# Reshaping a minibinder against a DinB family protein

An arginine stands out on one helix of the target, a bacterial DinB family protein: the starting minibinder surrounds it with acidic, polar and hydrophobic side chains.

Target sequence: MLTELTEIWRIHESINMELLGNIPDATFGAIPLLKDGKPGRGRDIARVFGHIYDVRMSAMRKAEKDEMTEVPVFDKGYSPTRLELEKALIESSVAVVARLRNALEAGDVIRKRQPSVWLAYLISHESHHRGQIMLALKQNGYTLSDEQKWGPWERWFKD

Starting binder: MKEKLNEEFKEFLKEFFDDYKPFFDRGPGSKGPQKYISKEDKEIIKEVGEENPKYKKLVEFILK

That arginine is Arg101. All structures and outcomes here are computed, and none has been confirmed by experiment. Each candidate is made from, and compared with, the best design so far, called the reference. Mutated residues are the binder's, and the partners they touch are the target's.

## Lysine in place of Glu8, asparagine in place of Tyr36

Glu8 touches Leu2 and hydrogen-bonds to Thr3; Tyr36 rests against Met57, Met60 and Pro72. Is this candidate worth synthesizing for tighter binding?

Result: No, predicted binding is far worse. No reliable pose emerges, so contacts cannot explain the loss.

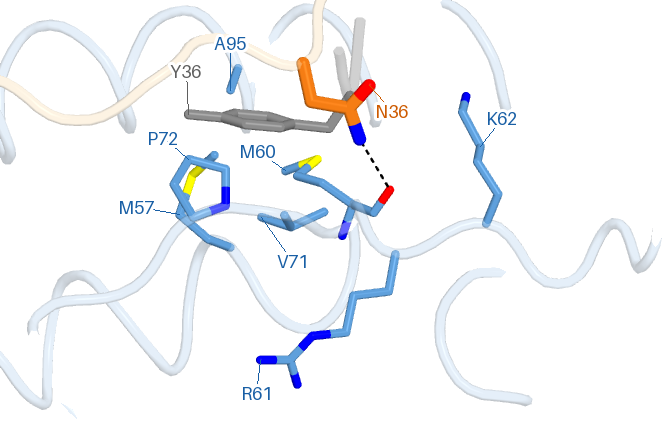
Asparagine (orange) in place of Tyr36 (gray), with target Met57, Met60 and Pro72 (blue). These views use one predicted model apiece and draw its polar contacts as dashes; the description keeps to bonds found in a majority of the models.

## Histidine in place of Glu8, glutamate in place of Gly27

Glu8 bonds to Thr3's side chain and backbone; the loop backbone at Gly27 bonds to Lys87. Does the binder attach better?

Result: No, it is predicted to attach far less well. His8 loses the bond to Thr3's backbone, and Glu27 trades Lys87 for Leu83. Either missing hydrogen bond could matter.

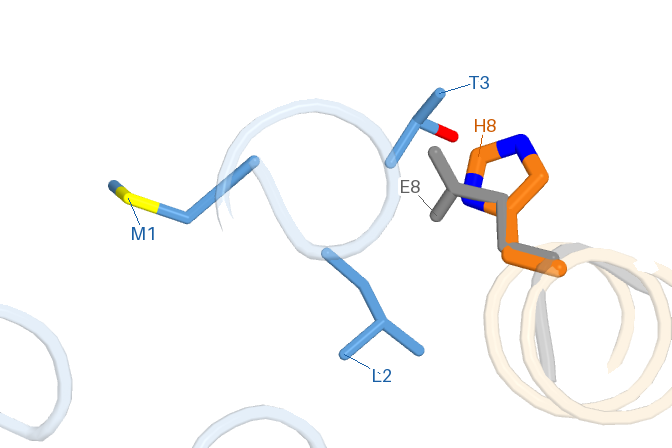
Histidine in place of Glu8, with target Leu2 and Thr3.

## Methionine in place of Glu8, valine in place of Phe12

On the binder's first helix, Glu8 holds Thr3 while Phe12 covers Thr6, Arg10 and Val97. Is binding preserved?

Result: No, predicted binding is greatly reduced. There is no trustworthy pose, though removing both a carboxylate and a broad ring plausibly loosens this helix.

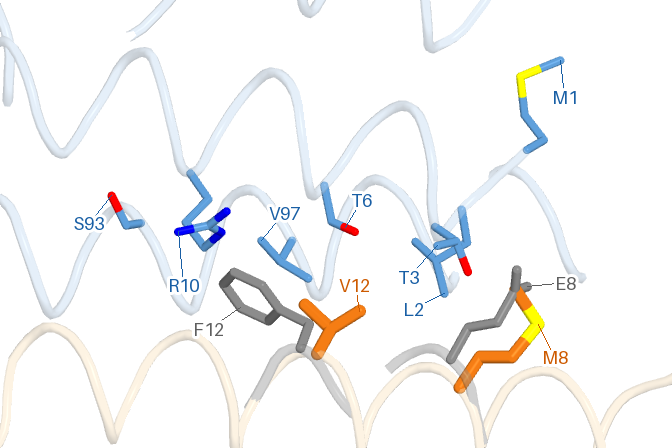
Methionine and valine in place of Glu8 and Phe12, with target Thr3, Arg10 and Val97.

## Aspartate in place of Pro28, phenylalanine in place of Tyr36

In the binder's loop, Pro28 has no lasting partner; Tyr36 meets Met57, Met60 and Pro72. Does this candidate merit synthesis?

Result: No, it is expected to bind worse. Asp28 grazes Lys87 and Phe36 adds Met68, but binder Gly27 and Ile37 lose contacts, suggesting a shifted loop.

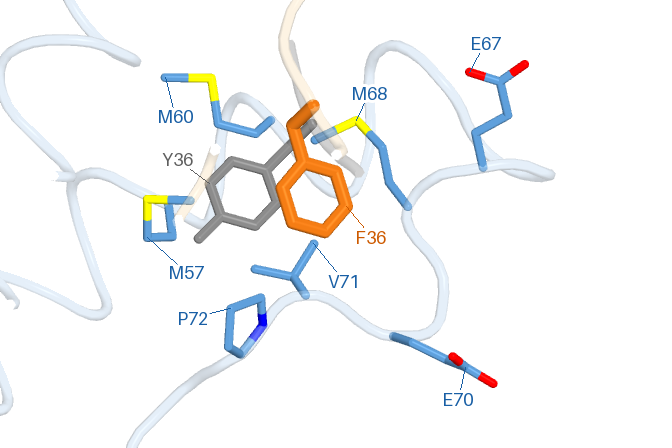
Phenylalanine in place of Tyr36, with target Met57, Met60 and Met68.

## Glutamine in place of Pro28, phenylalanine in place of Tyr36

Again, Pro28 lacks a steady partner and Tyr36 lies against the methionine patch. Is attachment stronger?

Result: No, modelled attachment is weaker. Gln28 stays unengaged, while Phe36 keeps the patch and adds Val71. The missing hydroxyl, shared with the previous candidate, is a suspect, but the contacts show no cause.

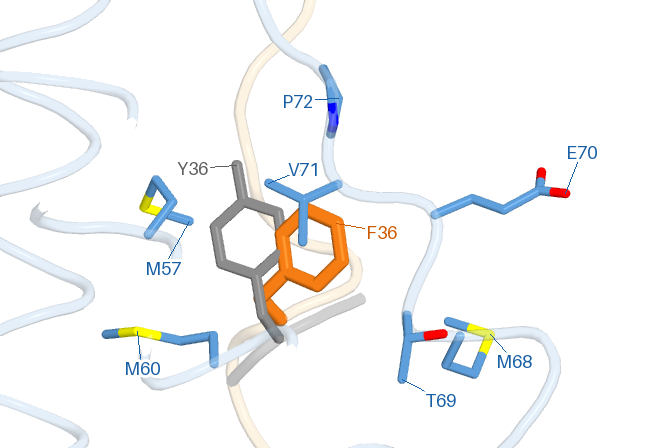
Phenylalanine in place of Tyr36, with target Met57, Val71 and Pro72.

## Tryptophan in place of Asn6, leucine in place of Glu8

Asn6 hydrogen-bonds to Arg101, and Glu8 to Thr3. Does binding hold up?

Result: No, predicted binding is reduced. Trp6 only brushes Arg101, and Leu8 keeps just Leu2. Hydrophobic bulk seems a poor substitute for these hydrogen bonds.

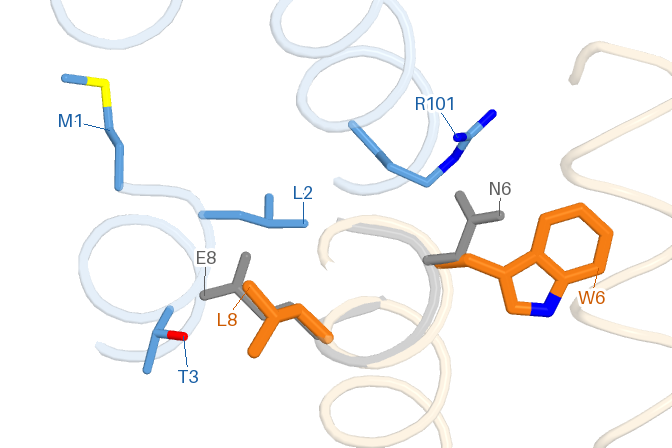
Tryptophan and leucine in place of Asn6 and Glu8, with target Leu2, Thr3 and Arg101.

## Arginine in place of Tyr20, leucine in place of Ser38

Tyr20, on the first helix, covers Met17 and Ile90; loop residue Ser38 skims Asn102. Is this one worth making?

Result: No, computed binding is worse. Arg20 keeps both partners and Leu38 reaches Glu67, but binder Gly27 and Pro33 lose contacts. A charge may suit the hydrophobic Met17 and Ile90 poorly.

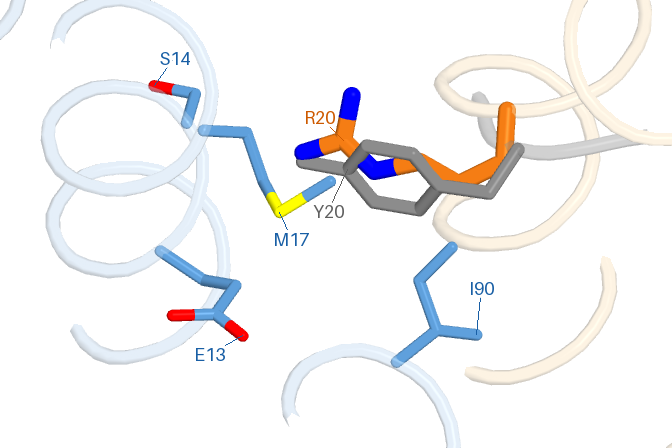
Arginine in place of Tyr20, with target Met17 and Ile90.

## Glutamine in place of Pro28, methionine in place of Leu58

Neither Pro28 nor Leu58, on the third helix, touches the target consistently. Does the binder attach better than before?

Result: Yes, it is predicted to attach better, and both mutations enter the reference. Gln28 grazes Leu83, Met58 has no steady partner, and the backbone bond to target Lys87 passes from binder Gly27 to Lys31. The benefit may be indirect, through loop rearrangement. Gln28's presence here also points to Phe36 as the earlier liability.

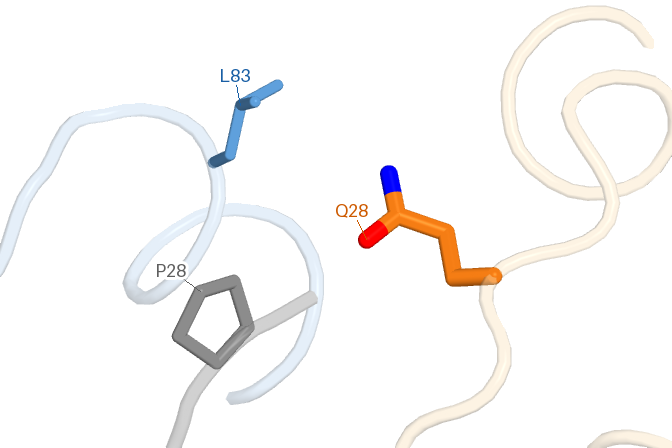
Glutamine in place of Pro28, with target Leu83 and the old binder overlaid on the new pose.

## Alanine in place of Glu15, leucine in place of Ile37

Glu15, on the first helix, forms a salt bridge with Arg10; Ile37 brushes Glu64 and Val94. Is binding retained?

Result: Yes, predicted binding is essentially preserved. Ala15 still touches Arg10, and Leu37 remains peripheral. This bridge appears dispensable, perhaps because binder Asp19 also pairs with Arg10.

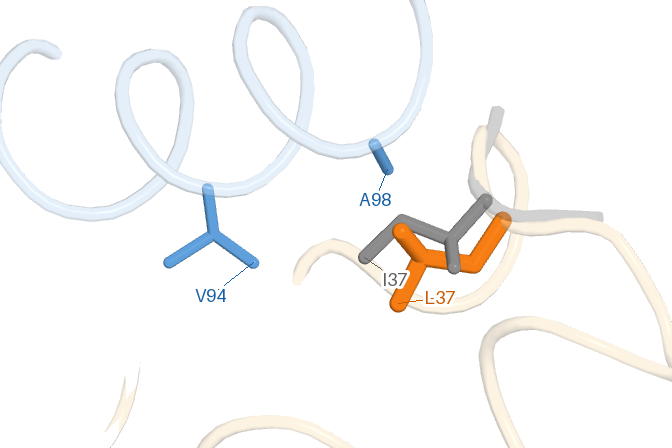
Leucine in place of Ile37, with target Val94 and Ala98.

## Tyrosine in place of Glu15, threonine in place of Phe23

Glu15 pairs with Arg10; farther along the helix, Phe23 spans Glu86, Lys87 and Ile90. Would synthesis be worthwhile?

Result: No, it is expected to bind far worse. Tyr15 touches Arg10 without a bridge, and Thr23 loses Lys87. Since alanine was tolerated at position 15, losing Phe23's ring is the likelier cause.

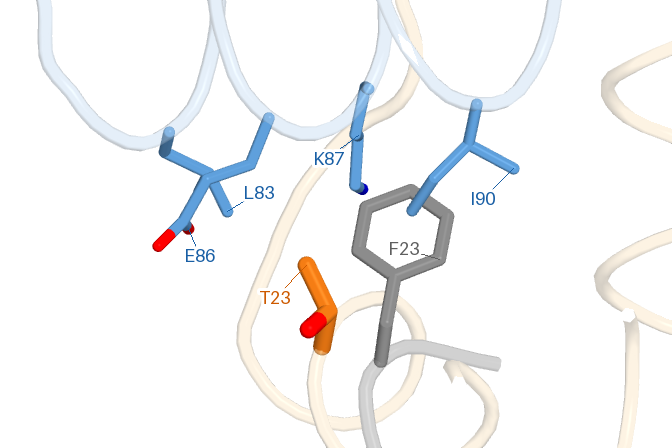
Threonine in place of Phe23, with target Glu86, Lys87 and Ile90.

## Leucine in place of Asn6, serine in place of Glu15

Asn6 bonds to Arg101, and Glu15 to Arg10. Does attachment improve?

Result: No, modelled attachment weakens. Ser15 still touches Arg10, but Leu6 barely reaches Arg101, which also loses binder Ile44. Both Asn6 replacements forfeit a hydrogen bond, a plausible shared cost.

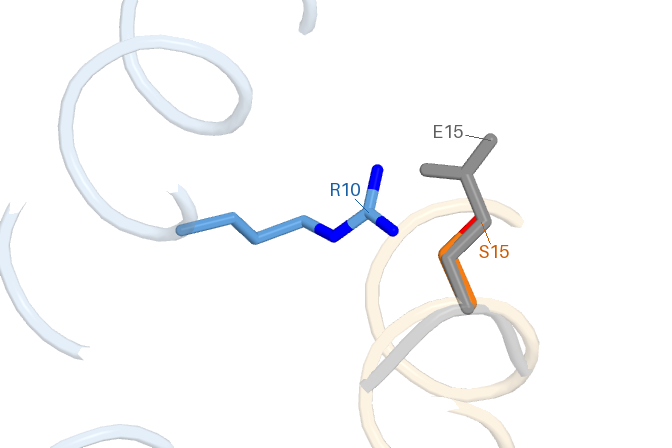
Serine in place of Glu15, with target Arg10.

## Arginine in place of Gly32, tyrosine in place of Asp41

Loop residue Gly32 skims Lys87 and Glu91. Asp41, on the second helix, touches Ala98, bridges to Arg101 and hydrogen-bonds to Asn102. Is binding maintained?

Result: No, predicted binding falls sharply. Arg32 reaches Phe74, and Tyr41 bonds to Ala98 and Asn102 but lacks the salt bridge. The new contacts may not repay the lost charge pair or glycine's flexibility.

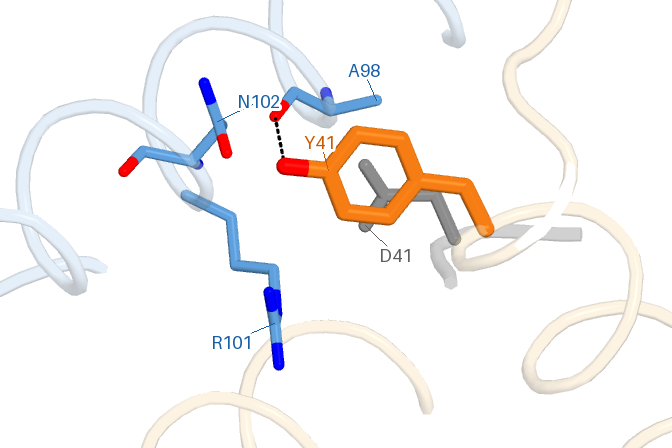
Tyrosine in place of Asp41, with target Ala98, Arg101 and Asn102.

## Valine in place of Pro33, alanine in place of Lys64

Pro33 rests on Glu91; terminal Lys64 has no lasting partner. Is this candidate worth synthesizing?

Result: Yes, likely so: predicted binding improves, and both mutations join the reference. Val33 adds Tyr53 and Met57, and its backbone hydrogen-bonds to Glu91. Proline lacks the amide hydrogen to donate such a bond, so valine is a plausible contributor, although neither mutation is tested alone.

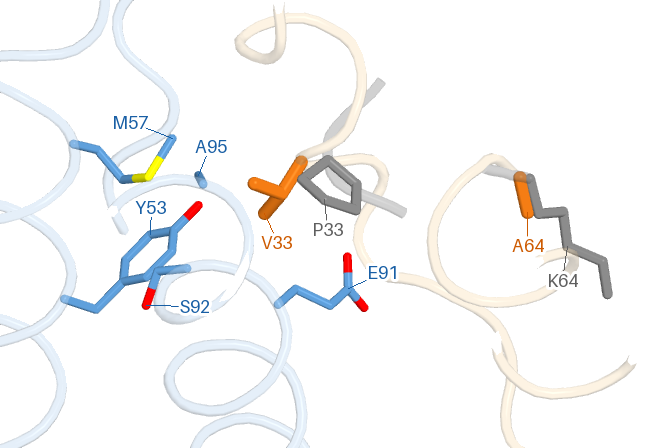
Valine and alanine in place of Pro33 and Lys64, with target Tyr53, Met57 and Glu91.

## Tryptophan in place of Phe16, tyrosine in place of Asp19

On the first helix, Phe16 covers Ile90, Ser93 and Val94, and Asp19 pairs with Arg10. Does the binder hold on better?

Result: No, its predicted hold is weaker. Trp16 trades Val94 for Glu13, while Tyr19 turns to Ser14 and Arg155. Target Arg10 also loses binder Phe12 and Glu15, which may explain the decline.

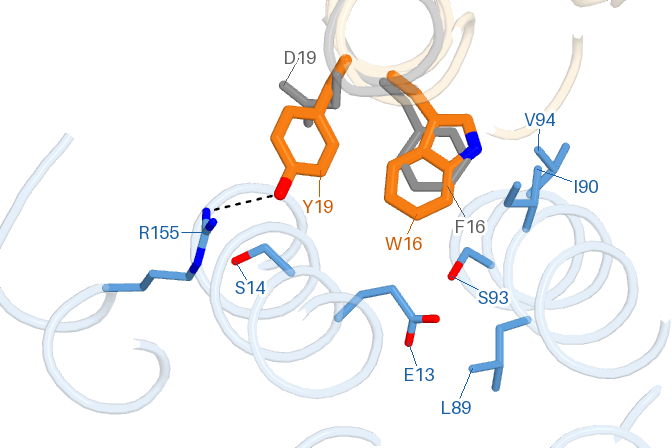
Tryptophan and tyrosine in place of Phe16 and Asp19, with target Glu13, Ile90 and Arg155.

## Tryptophan in place of Glu15, tyrosine in place of Phe61

Glu15 bridges to Arg10; Phe61, on the third helix, meets Glu91. Is binding preserved?

Result: Yes, computed binding is essentially unchanged. Trp15 lies against Glu7 and Arg10, and Tyr61 hydrogen-bonds to Glu91. These gains may offset the lost bridge and packing lost elsewhere.

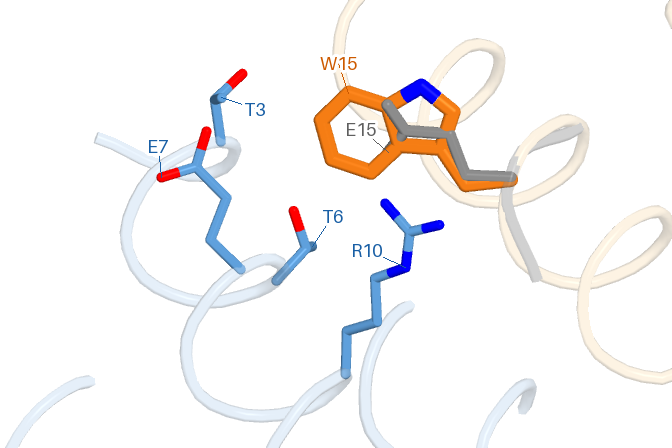
Tryptophan in place of Glu15, with target Glu7 and Arg10.

## Phenylalanine in place of Tyr20, glutamate in place of Lys35

Tyr20 covers Met17 and Ile90; loop residue Lys35 grazes Lys62 and Ala63. Is this worth making for tighter binding?

Result: Probably not; predicted binding looks unchanged. Phe20 keeps both partners and adds Glu13 and Ser14, suggesting the hydroxyl is optional. Glu35 gains a salt bridge to Lys62 and a backbone bond to Ala63, perhaps offset by losses at target Lys87 and Glu91.

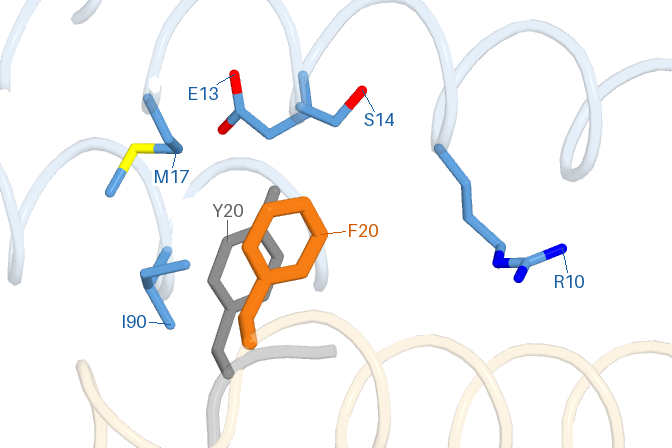
Phenylalanine in place of Tyr20, with target Glu13, Met17 and Ile90.

## Phenylalanine in place of Tyr36, leucine in place of Ile62

Tyr36 now touches Met57, Lys62 and Pro72 and hydrogen-bonds to Glu70's backbone; third-helix Ile62 meets Glu91 and Val94. Is attachment better?

Result: No, modelled attachment is worse. Leu62 keeps its partners, but Phe36 lacks the hydrogen bond, and the loop loses backbone bonds to Glu91. The tyrosine hydroxyl may help position the loop.

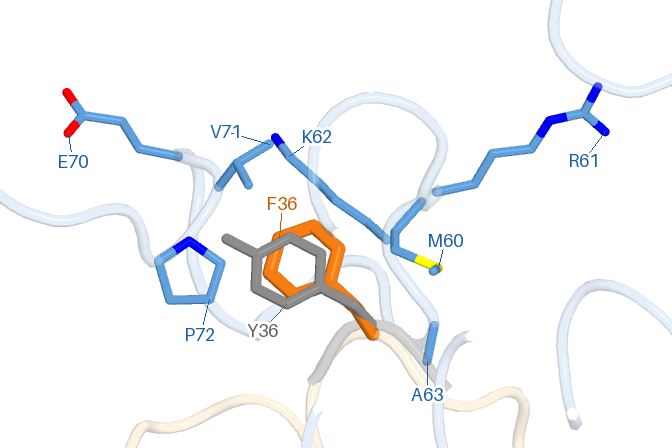
Phenylalanine in place of Tyr36, with target Met60, Glu70 and Pro72.

## Leucine in place of Asp19, tyrosine in place of Lys42

Asp19 pairs with Arg10; second-helix Lys42 brushes Ala63. Does binding stay intact?

Result: No, predicted binding is reduced. Leu19 touches Arg10 without pairing its charge, and Tyr42 finds no steady partner. Both Asp19 replacements accompany wider losses around Arg10, suggesting that aspartate holds it in position.

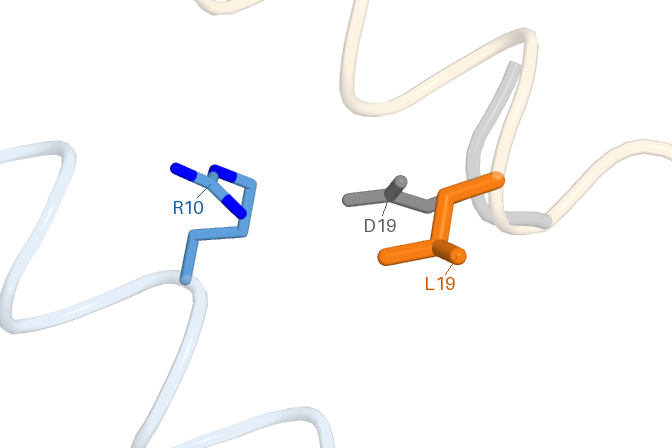
Leucine in place of Asp19, with target Arg10.

## The final design

The best design carries glutamine in place of Pro28, valine in place of Pro33, methionine in place of Leu58 and alanine in place of Lys64. It is predicted to bind far better than the start, with a confidently modelled interface.

Final binder: MKEKLNEEFKEFLKEFFDDYKPFFDRGQGSKGVQKYISKEDKEIIKEVGEENPKYKKMVEFILA

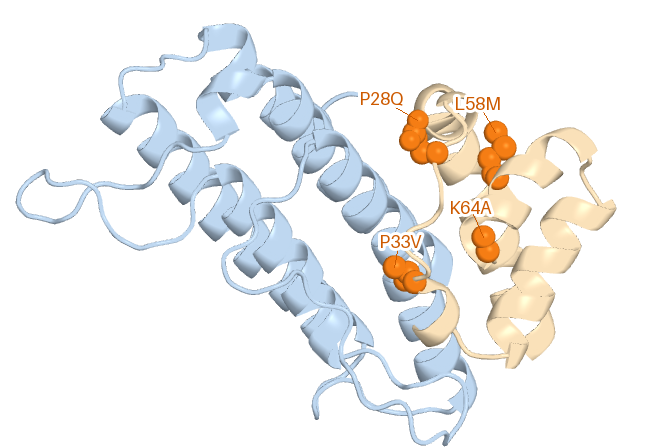
The final complex, with the target pale blue, the binder pale orange and changed side chains as orange spheres.

## What this target wants

Mutations come in pairs, so individual preferences are inferences. The predictions favor aromatic rings at binder positions 9, 12, 16, 20 and 23, along the target helix bearing Ile90, Val94 and Val97. They also favor polar anchors: binder Glu8 for target Thr3, Asp19 for target Arg10, and Asn6 and Asp41 for target Arg101. Binder position 15 is more permissive.

In the binder's loop, they favor Gln28, a compact hydrophobic Val33, Tyr36 with its hydroxyl, and a backbone free to bond with target Lys87 and Glu91. They discourage shrinking the rings or exchanging polar anchors for hydrophobic bulk, even when that bulk makes new contacts.